Substitutions in a nanobody directed against ribosomal protein bL25

The target was the large ribosomal subunit protein bL25 (L25 domain-containing protein) from Actinomycetes, possibly a single domain of it.

Target sequence: MATHKLEAAARTGFGKGAARKLRRAERVPAVIYGPGIEPVHISLPGQETFLLLREPGVTFEISIDGADAVVVAPKQVQRDPITGFLEHVDLMPVKGE

Starting nanobody, numbered sequentially along the chain: QVQLQESGGGLEQPGGSLRLSCATSGVISSFIPIGWYRQAPGKQRELVATFIRKQGIEYADFVEGRFTISRDNAKNTVYLQMNGLRPEDTAVYYCHALGTNRKLNLYENYWGQGTQVTVSS

Here is the predicted structure of the unmutated complex.
């Protein structure tokens, strides 16, 4: 099991224009959710996240805008069926052991 | 835990002004975003304006330059200056912040109790 650091940016906009701006900046939208917490909407660096998601069982140490990190695991990944580029990533905080 | 307390709401005429305050027991710079949402009767809660750590300030489109968010780090207080008020600005305004809990490996959302803003028609 490998854990990699990712720098995330918090998101507040969700309209069609917001998603287009993220793609132009080569960022992918993501959400962190889990039992008893409200969803946290972020963006991730697109190419770095794409490459890391090829590792089975990968986890991420996410720092949102330089804040203290939370460790998450990918729960679901949406990809463009033609290009394979990431469209959205669902993440869930891991339980530490 | 982190406490958020809004104040400054009230009744205004169209075109009037109000200044909302959000006092926090936490350090403002430690929050990922801290800012303002609103909820009108029968509507979903929506973003008004927020500071986002390292990204600066974001405003909802409907603000149209009428509102200004600001902060006083020494007082741990965030403000919303509301000018050019319209009847459609009538809502409960909430302070919101997102923090981390490193011990629990979780993010935590903090909400105030809300302050009513009413703009007569």
């Amino acid at each position: 099991m490998a854990t990699h650091k990712l720098e995330a940016a918090a998101r507040t906009g969700f309209g069609k224009g917001a998603a287009r701006k993220l793609r132009r900046a080569e960022r992918v939208p993501a959400v962190i959710y889990g039992p008893g917490i409200e969803p946290v909407h972020i963006s991730l660096p697109g190419q770095e996240t794409f490459l890391l998601l090829r590792e089975p069982g990968v986890t991420f140490e996410i720092s949102i805008d330089g804040a203290d990190a939370v460790v998450v695991a990918p729960k679901q990944v949406q990809r463009d069926p033609i290009t394979g580029f990431l469209e959205h990533v669902d993440l869930m905080p891991v339980k530490g052991e | 835990q982190v406490q958020l307390q809004e104040s400054g709401g009230g009744l205004e005429q169209p075109g009037g002004s109000l200044r909302l305050s959000c006092a926090t027991s936490g350090v403002i710079s430690s929050f990922i975003p801290i800012g303002w949402y609103r909820q009108a009767p029968g509507k979903q809660r929506e973003l008004v304006a927020t500071f986002i750590r390292k990204q600066g300030i974001e405003y909802a489109d409907f603000v149209e330059g009428r509102f200004t968010i600001s902060r006083d780090n020494a007082k741990n207080t965030v403000y919303l200056q509301m000018n050019g008020l319209r009847p459609e600005d009538t809502a409960v305004y909430y302070c919101h912040a997102l923090g981390t809990n490193r011990k629990l490996n979780l993010y935590e959302n903090y909400w105030g109790q809300g302050t009513q803003v009413t703009v007569s028609s």

All structures and binding outcomes were computed from models of the complex, and none was measured.

Design 1. The substitution p.Leu106Phe, in CDR3, was predicted to weaken binding relative to the starting nanobody, which remained the incumbent. Leucine had rested against target Ile37 and Pro93, and phenylalanine also reached target Ile32 and Val70. Despite some gains elsewhere, binder Thr100 and Arg102 lost touch with target Asp68, and binder Arg53 lost its hydrogen bond to the target Gly66 backbone. The larger ring may have fitted only by shifting the nanobody.

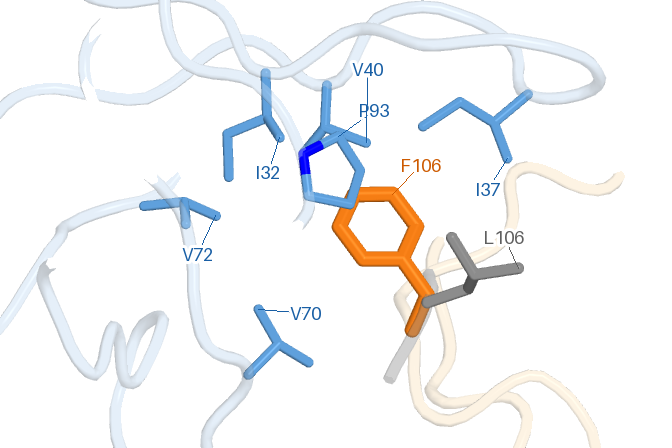
The p.Leu106Phe site near target Ile32, Ile37, Val70 and Pro93, with the old side chain gray, the new one orange and target residues blue. Only one of the repeated predictions is pictured each time, with dashes for its possible hydrogen bonds; a bond that most other predictions lack is treated as absent in the text.

Design 2. With p.Gln55Gly in CDR2, the nanobody was far less likely to bind, by the model. Glutamine had hydrogen-bonded to target Asp65 and the backbone of target Ala10. The variant could not be placed reliably, probably because glycine lacks the amide that bridged those residues and also makes a loop more flexible.

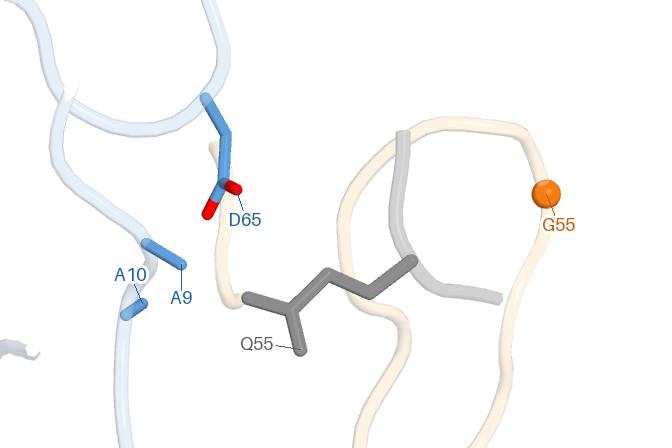
The p.Gln55Gly variant laid onto the earlier pose, beside target Ala9, Ala10 and Asp65.

Design 3. The pair p.Ile32Leu + p.Leu106Thr was far inferior by the score. Binder Ile32, in CDR1, had lain against target Ile64 and Ala67, while binder Leu106 met target Ile37 and Pro93. No dependable complex emerged. Leucine branches differently from isoleucine, and threonine is smaller and more polar than leucine, so either hydrophobic contact could have suffered.

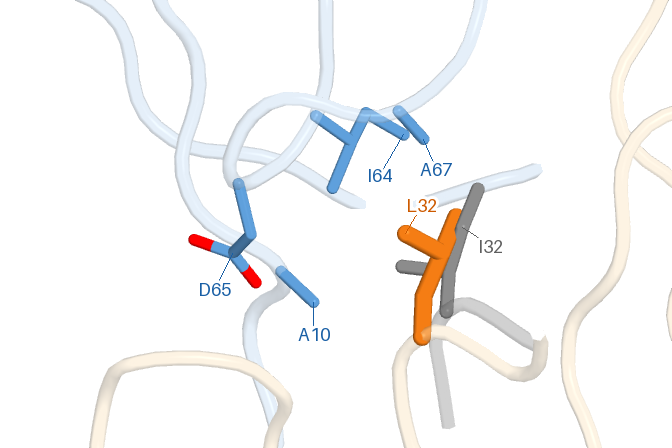
The p.Ile32Leu site with target Ala10, Ile64, Asp65 and Ala67.

Design 4. After p.Arg102Ser in CDR3, predicted binding was essentially unchanged, and the incumbent was retained. Arginine had leaned on target Asp68, whereas serine only grazed Asp68 and Ala69. Binder Leu47 and Leu106 also lost contact with target Thr12 and Pro93, respectively. A positive charge beside an aspartate might seem valuable, but this one apparently contributed little.

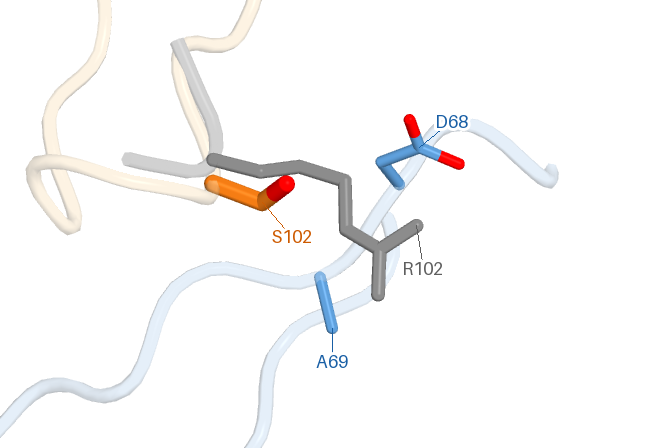
The p.Arg102Ser site beside target Asp68 and Ala69.

Design 5. Together, p.Lys54Asp + p.Thr100Lys were predicted to be highly damaging. Binder Lys54 in CDR2 had touched target Asp65, and binder Thr100 in CDR3 had touched target Asp68. The variant's position on the target was uncertain. Aspartate at 54 could have been repelled by Asp65, or lysine could have been too long for position 100, but the effects were not separated.

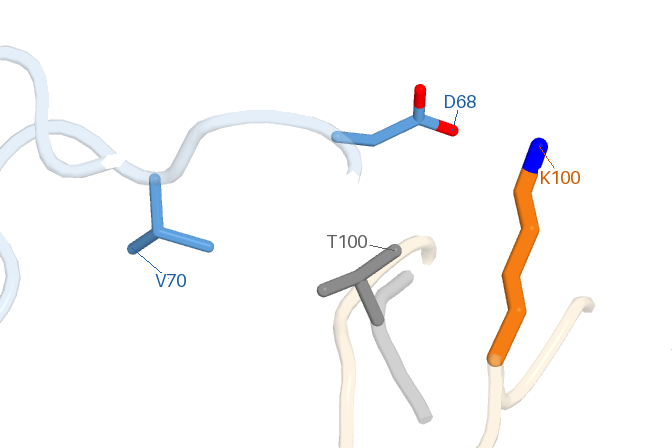
The p.Thr100Lys site near target Asp68 and Val70, with the variant laid onto the earlier pose.

Design 6. Predicted binding was sharply reduced by p.Asn105Thr in CDR3. Asparagine had nestled against target Val70 and Val71 and hydrogen-bonded to the backbones of target Val71 and Val94. With threonine, the model found no convincing arrangement. Although both residues are polar, a short branched side chain with a hydroxyl probably could not reproduce the reach and bonding geometry of an amide.

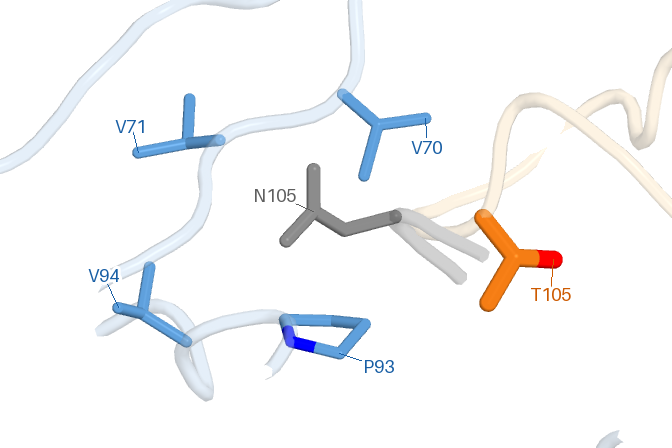
The p.Asn105Thr variant laid onto the earlier pose, with target Val70, Val71, Pro93 and Val94.

Design 7. The CDR3 substitution p.Tyr107Gly was predicted to weaken binding severely. Tyrosine had covered a hydrophobic patch formed by target Ile32, Val40, Ile64 and Val70, all on strands. Glycine offered no side chain to bury there, which plausibly explains why no reliable binding mode was found.

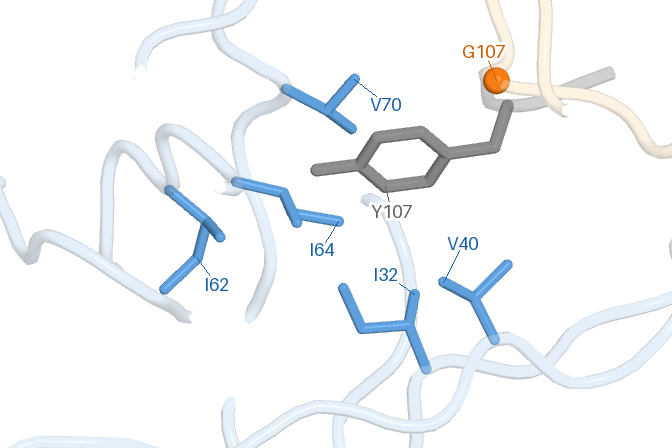
The p.Tyr107Gly variant laid onto the earlier pose, facing target Ile32, Val40, Ile62, Ile64 and Val70.

Design 8. A nanobody carrying p.Leu98Trp in CDR3 was much less likely to bind, by the model. Leucine had made a nonpolar contact with target Val40, and the variant yielded no trustworthy complex. Tryptophan is also hydrophobic, but its rigid double ring was probably a poor match for the space leucine occupied.

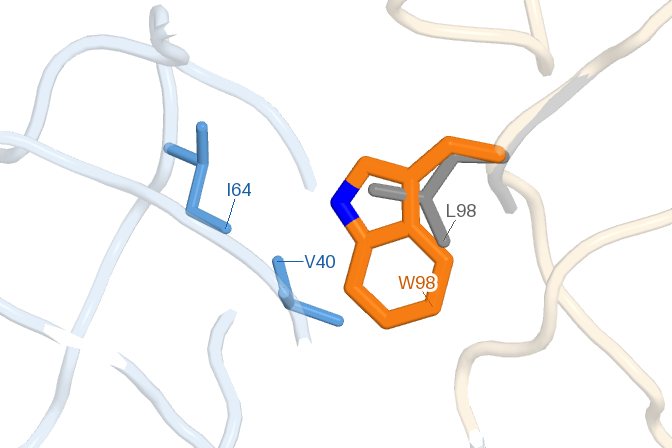
The p.Leu98Trp variant laid onto the earlier pose, near target Val40 and Ile64.

Design 9. The substitution p.Leu106Trp was inferior by the score, leaving the starting nanobody as the incumbent. Tryptophan kept leucine's contacts with target Ile37 and Pro93 and added target Ile32. However, binder Arg53 lost its bond to target Gly66, binder Arg102 left target Asp68, and binder Asn105 left target Val70. As with phenylalanine, extra bulk seemed to gain local contact at the expense of the wider fit.

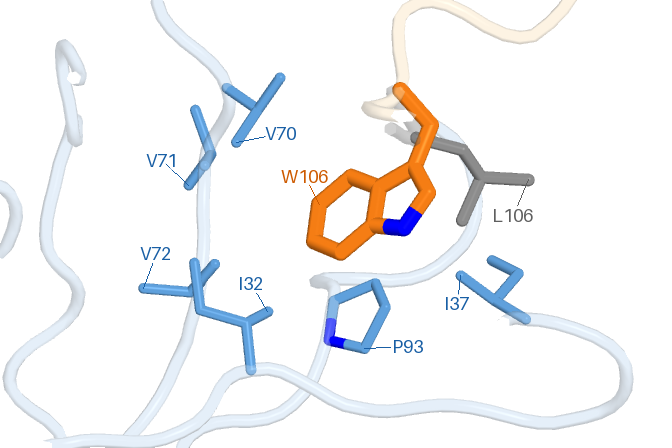
The p.Leu106Trp site among target Ile32, Ile37, Val70 and Pro93.

Design 10. Predicted binding was improved by p.Gly99Val in CDR3, and this design became the incumbent. Neither residue touched the target consistently, so the contacts did not explain the gain. Valine restricts a backbone much more than glycine does and may have steadied the loop.

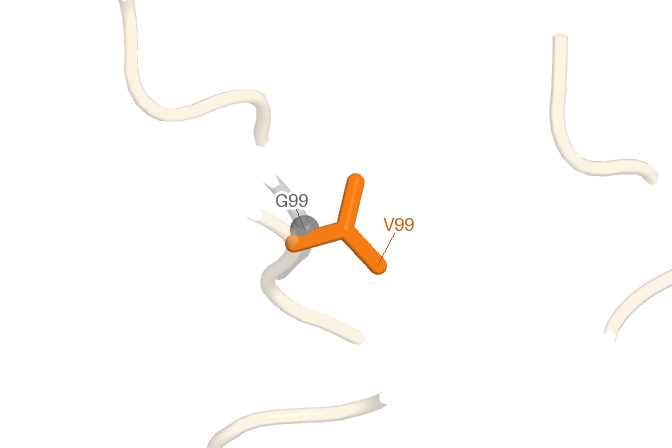
The p.Gly99Val site, with no target residue close enough to be drawn.

Design 11. The CDR3 pair p.Arg102Lys + p.Asn109His was predicted to be advantageous, and both substitutions were carried forward. Lysine preserved arginine's contact with target Asp68. Asparagine had touched only target Glu38, while histidine also met target Val40 and hydrogen-bonded to the target Pro39 backbone. A ring able both to cover a nonpolar surface and to donate a hydrogen bond would suit this spot, although neither substitution was tested alone.

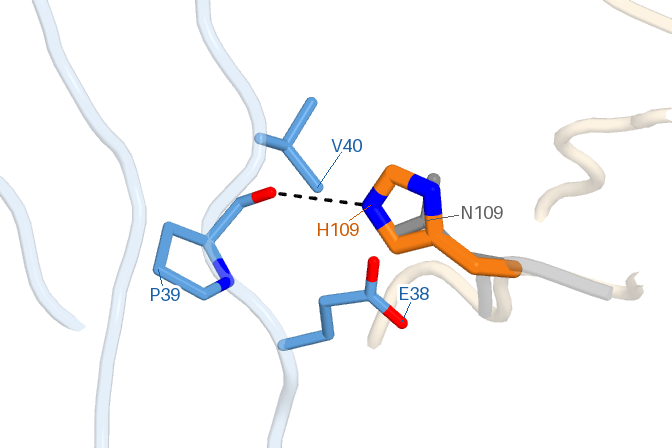
The p.Asn109His site beside target Glu38, Pro39 and Val40.

Design 12. The substitution p.Thr100Leu greatly reduced predicted binding. In the incumbent, binder Thr100 both touched target Asp68 and hydrogen-bonded to its backbone. The leucine variant had no well-defined placement, suggesting that a larger nonpolar side chain could not replace a small hydroxyl-bearing one against this target loop.

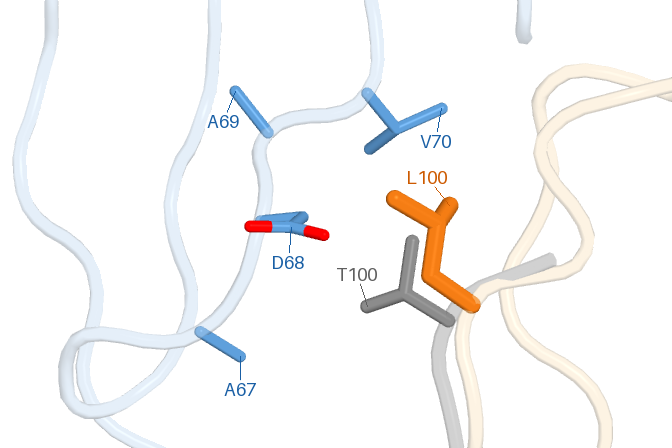
The p.Thr100Leu site with target Ala67, Asp68, Ala69 and Val70.

Design 13. With p.Thr100Asn + p.Tyr107Arg, the design was far inferior by the score. Threonine had bonded to target Asp68, and tyrosine, besides covering the hydrophobic patch, had a hydrogen bond to the target Ile62 backbone in the incumbent. The model could not settle on a complex. Burying arginine's charge would probably be costly, and asparagine may have lacked threonine's geometry, so either could have been responsible.

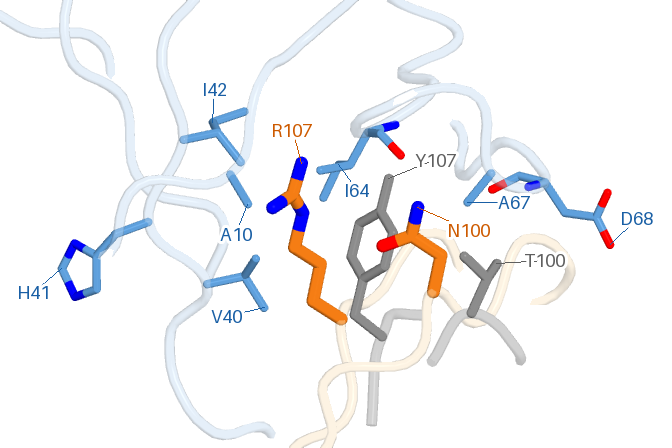
The p.Thr100Asn + p.Tyr107Arg variant laid onto the earlier pose, near target Val40, Ile64, Ala67 and Asp68.

Design 14. The substitution p.Tyr107Phe was predicted to strengthen binding and joined the incumbent. Removing the hydroxyl ended the hydrogen bond to target Ile62, and the contact with target Val40 was lost too. The ring now lay against Ile62 while keeping target Ile32, Ile64 and Val70, and binder Leu106 regained target Pro93. In such nonpolar surroundings, the hydrogen bond may not have repaid the cost of burying a hydroxyl.

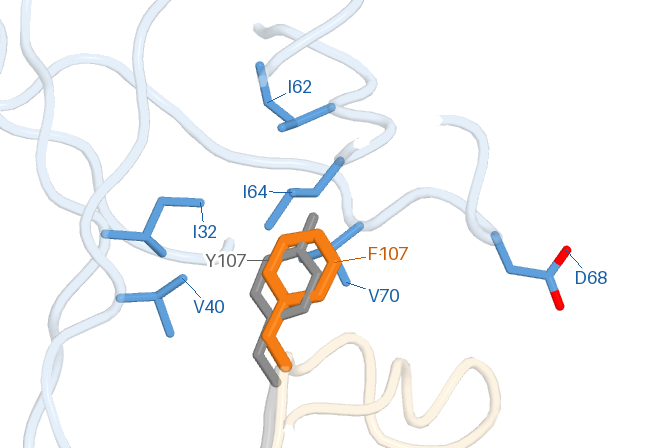
The p.Tyr107Phe site among target Ile32, Val40, Ile62, Ile64 and Val70.

Design 15. The CDR2 pair p.Ile52Leu + p.Gln55Glu made the nanobody less likely to bind, by the model. Isoleucine had rested on target Thr12, but leucine merely brushed Thr12 and Asp65. Glutamate kept no lasting contact where glutamine had bonded to target Ala10 and Asp65, and binder Arg53 lost its bond to target Gly66. Glutamate lacks the amide's hydrogen-bond donor and may have been repelled by Asp65, though leucine could also have contributed.

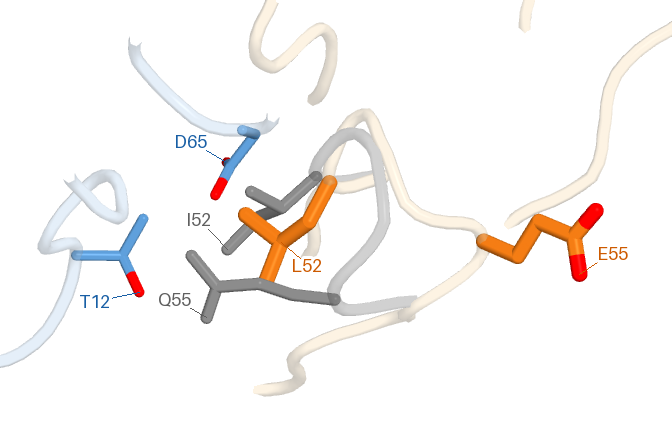
The p.Ile52Leu + p.Gln55Glu sites near target Thr12 and Asp65, with the old binder laid onto the new pose.

Design 16. Predicted binding was reduced by p.Phe107Leu, so phenylalanine stayed. Leucine still met target Ile32, Ile64 and Val70 but exchanged Ile62 for Val40. Binder His109 gained a bond to the target Glu38 backbone, while binder Leu106 lost target Ile37 and Pro93. A flat aromatic ring apparently filled the patch and positioned its neighbor better than a smaller aliphatic group.

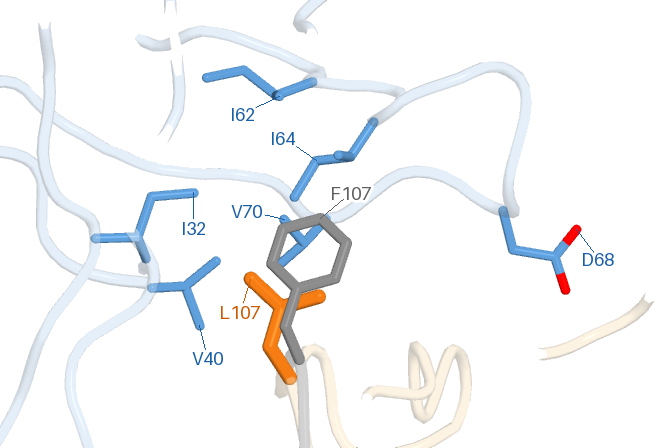
The p.Phe107Leu site among target Ile32, Val40, Ile62, Ile64 and Val70.

Design 17. The substitution p.Thr100Ile was predicted to be very damaging. Isoleucine touched target Ala67 and Asp68 but lost threonine's hydrogen bond to the Asp68 backbone. Binder Phe107 also lost target Ile62, although binder His109 gained a bond to target Glu38. Since isoleucine shares threonine's branching, the hydroxyl, the small size or both seemed to matter.

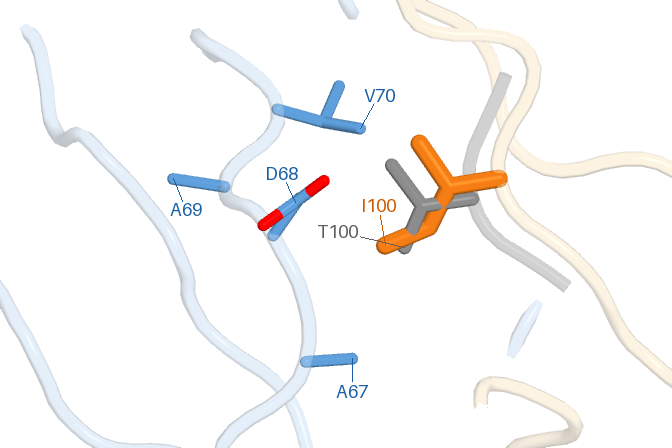
The p.Thr100Ile site with target Ala67, Asp68, Ala69 and Val70.

Design 18. Combining p.Ile32Met + p.Leu106Val was predicted to weaken binding greatly. Methionine touched target Asp65 in place of isoleucine's partners, Ile64 and Ala67, and valine kept target Ile37 but not Pro93. Binder Arg53 lost its bonds to the target Asp65 and Gly66 backbones, and binder Ile52 left target Thr12. Both hydrophobic contacts were thus diminished, and the blame could not be assigned to one substitution.

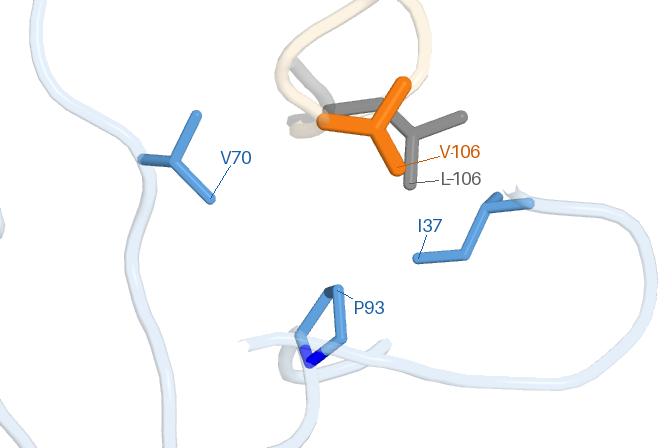
The p.Leu106Val site near target Ile37, Val70 and Pro93.

Design 19. By the score, p.Leu98Pro was far inferior to the incumbent. Leucine had supplied a contact with target Val40, and the proline variant could not be positioned with confidence. Proline has less reach and no backbone NH, so it may have both lost that contact and distorted the base of CDR3.

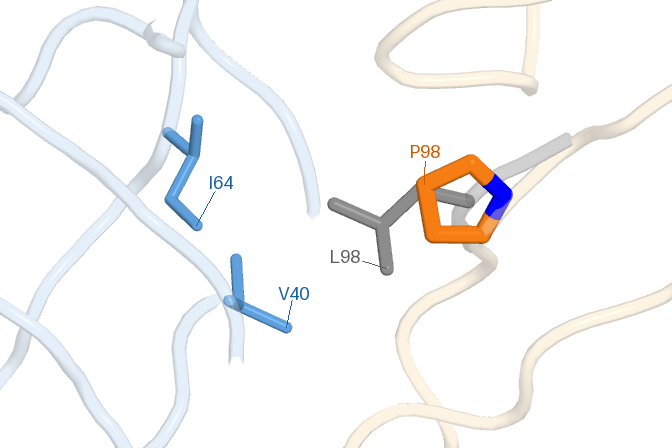
The p.Leu98Pro site near target Val40 and Ile64.

The best design overall was design 14, carrying p.Gly99Val + p.Arg102Lys + p.Tyr107Phe + p.Asn109His. It was far superior to the starting nanobody by the score, and its interface was predicted with confidence.

Final sequence: QVQLQESGGGLEQPGGSLRLSCATSGVISSFIPIGWYRQAPGKQRELVATFIRKQGIEYADFVEGRFTISRDNAKNTVYLQMNGLRPEDTAVYYCHALVTNKKLNLFEHYWGQGTQVTVSS

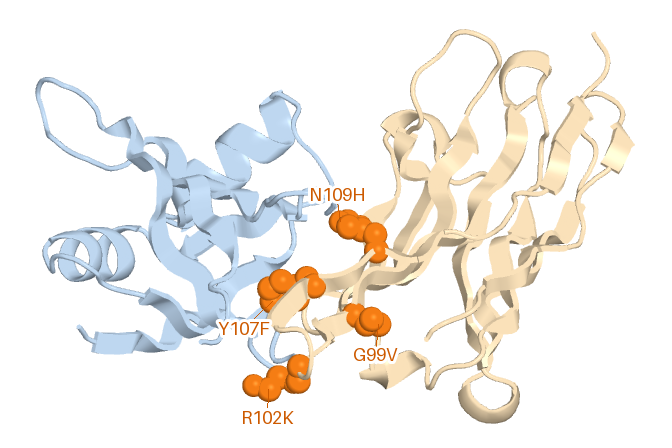
The whole final complex, with the target pale blue, the binder pale orange and the side chains that differ from the start as orange spheres.

The predictions favored a binder that covered the target's hydrophobic strands with closely fitting side chains. Phenylalanine was best at binder position 107, against target Ile32, Ile62, Ile64 and Val70. Around it, leucine was preferred at binder positions 98 and 106, and isoleucine at 32, although that position was only changed alongside another.

Precise hydrogen bonds bordered this core. The model favored keeping binder Gln55 for target Ala10 and Asp65, binder Thr100 for target Asp68, and binder Asn105 for target Val71 and Val94. Binder Val99 helped without direct contact, His109 was favored together with Lys102, and position 102 tolerated loss of its charge. Binder Arg53 bonded to the target Asp65 and Gly66 backbones, binder Glu58 to target Thr12 and Lys21, and binder Trp111 to target Glu38, but these positions were never varied.

The predictions argued against large aromatic rings at binder positions 98 and 106, proline at 98, smaller side chains at 107, larger nonpolar ones at 100, and loss of the amides at 55 and 105. On the weaker evidence of paired substitutions, they also disfavored a charge at 107 and acidic residues facing target Asp65.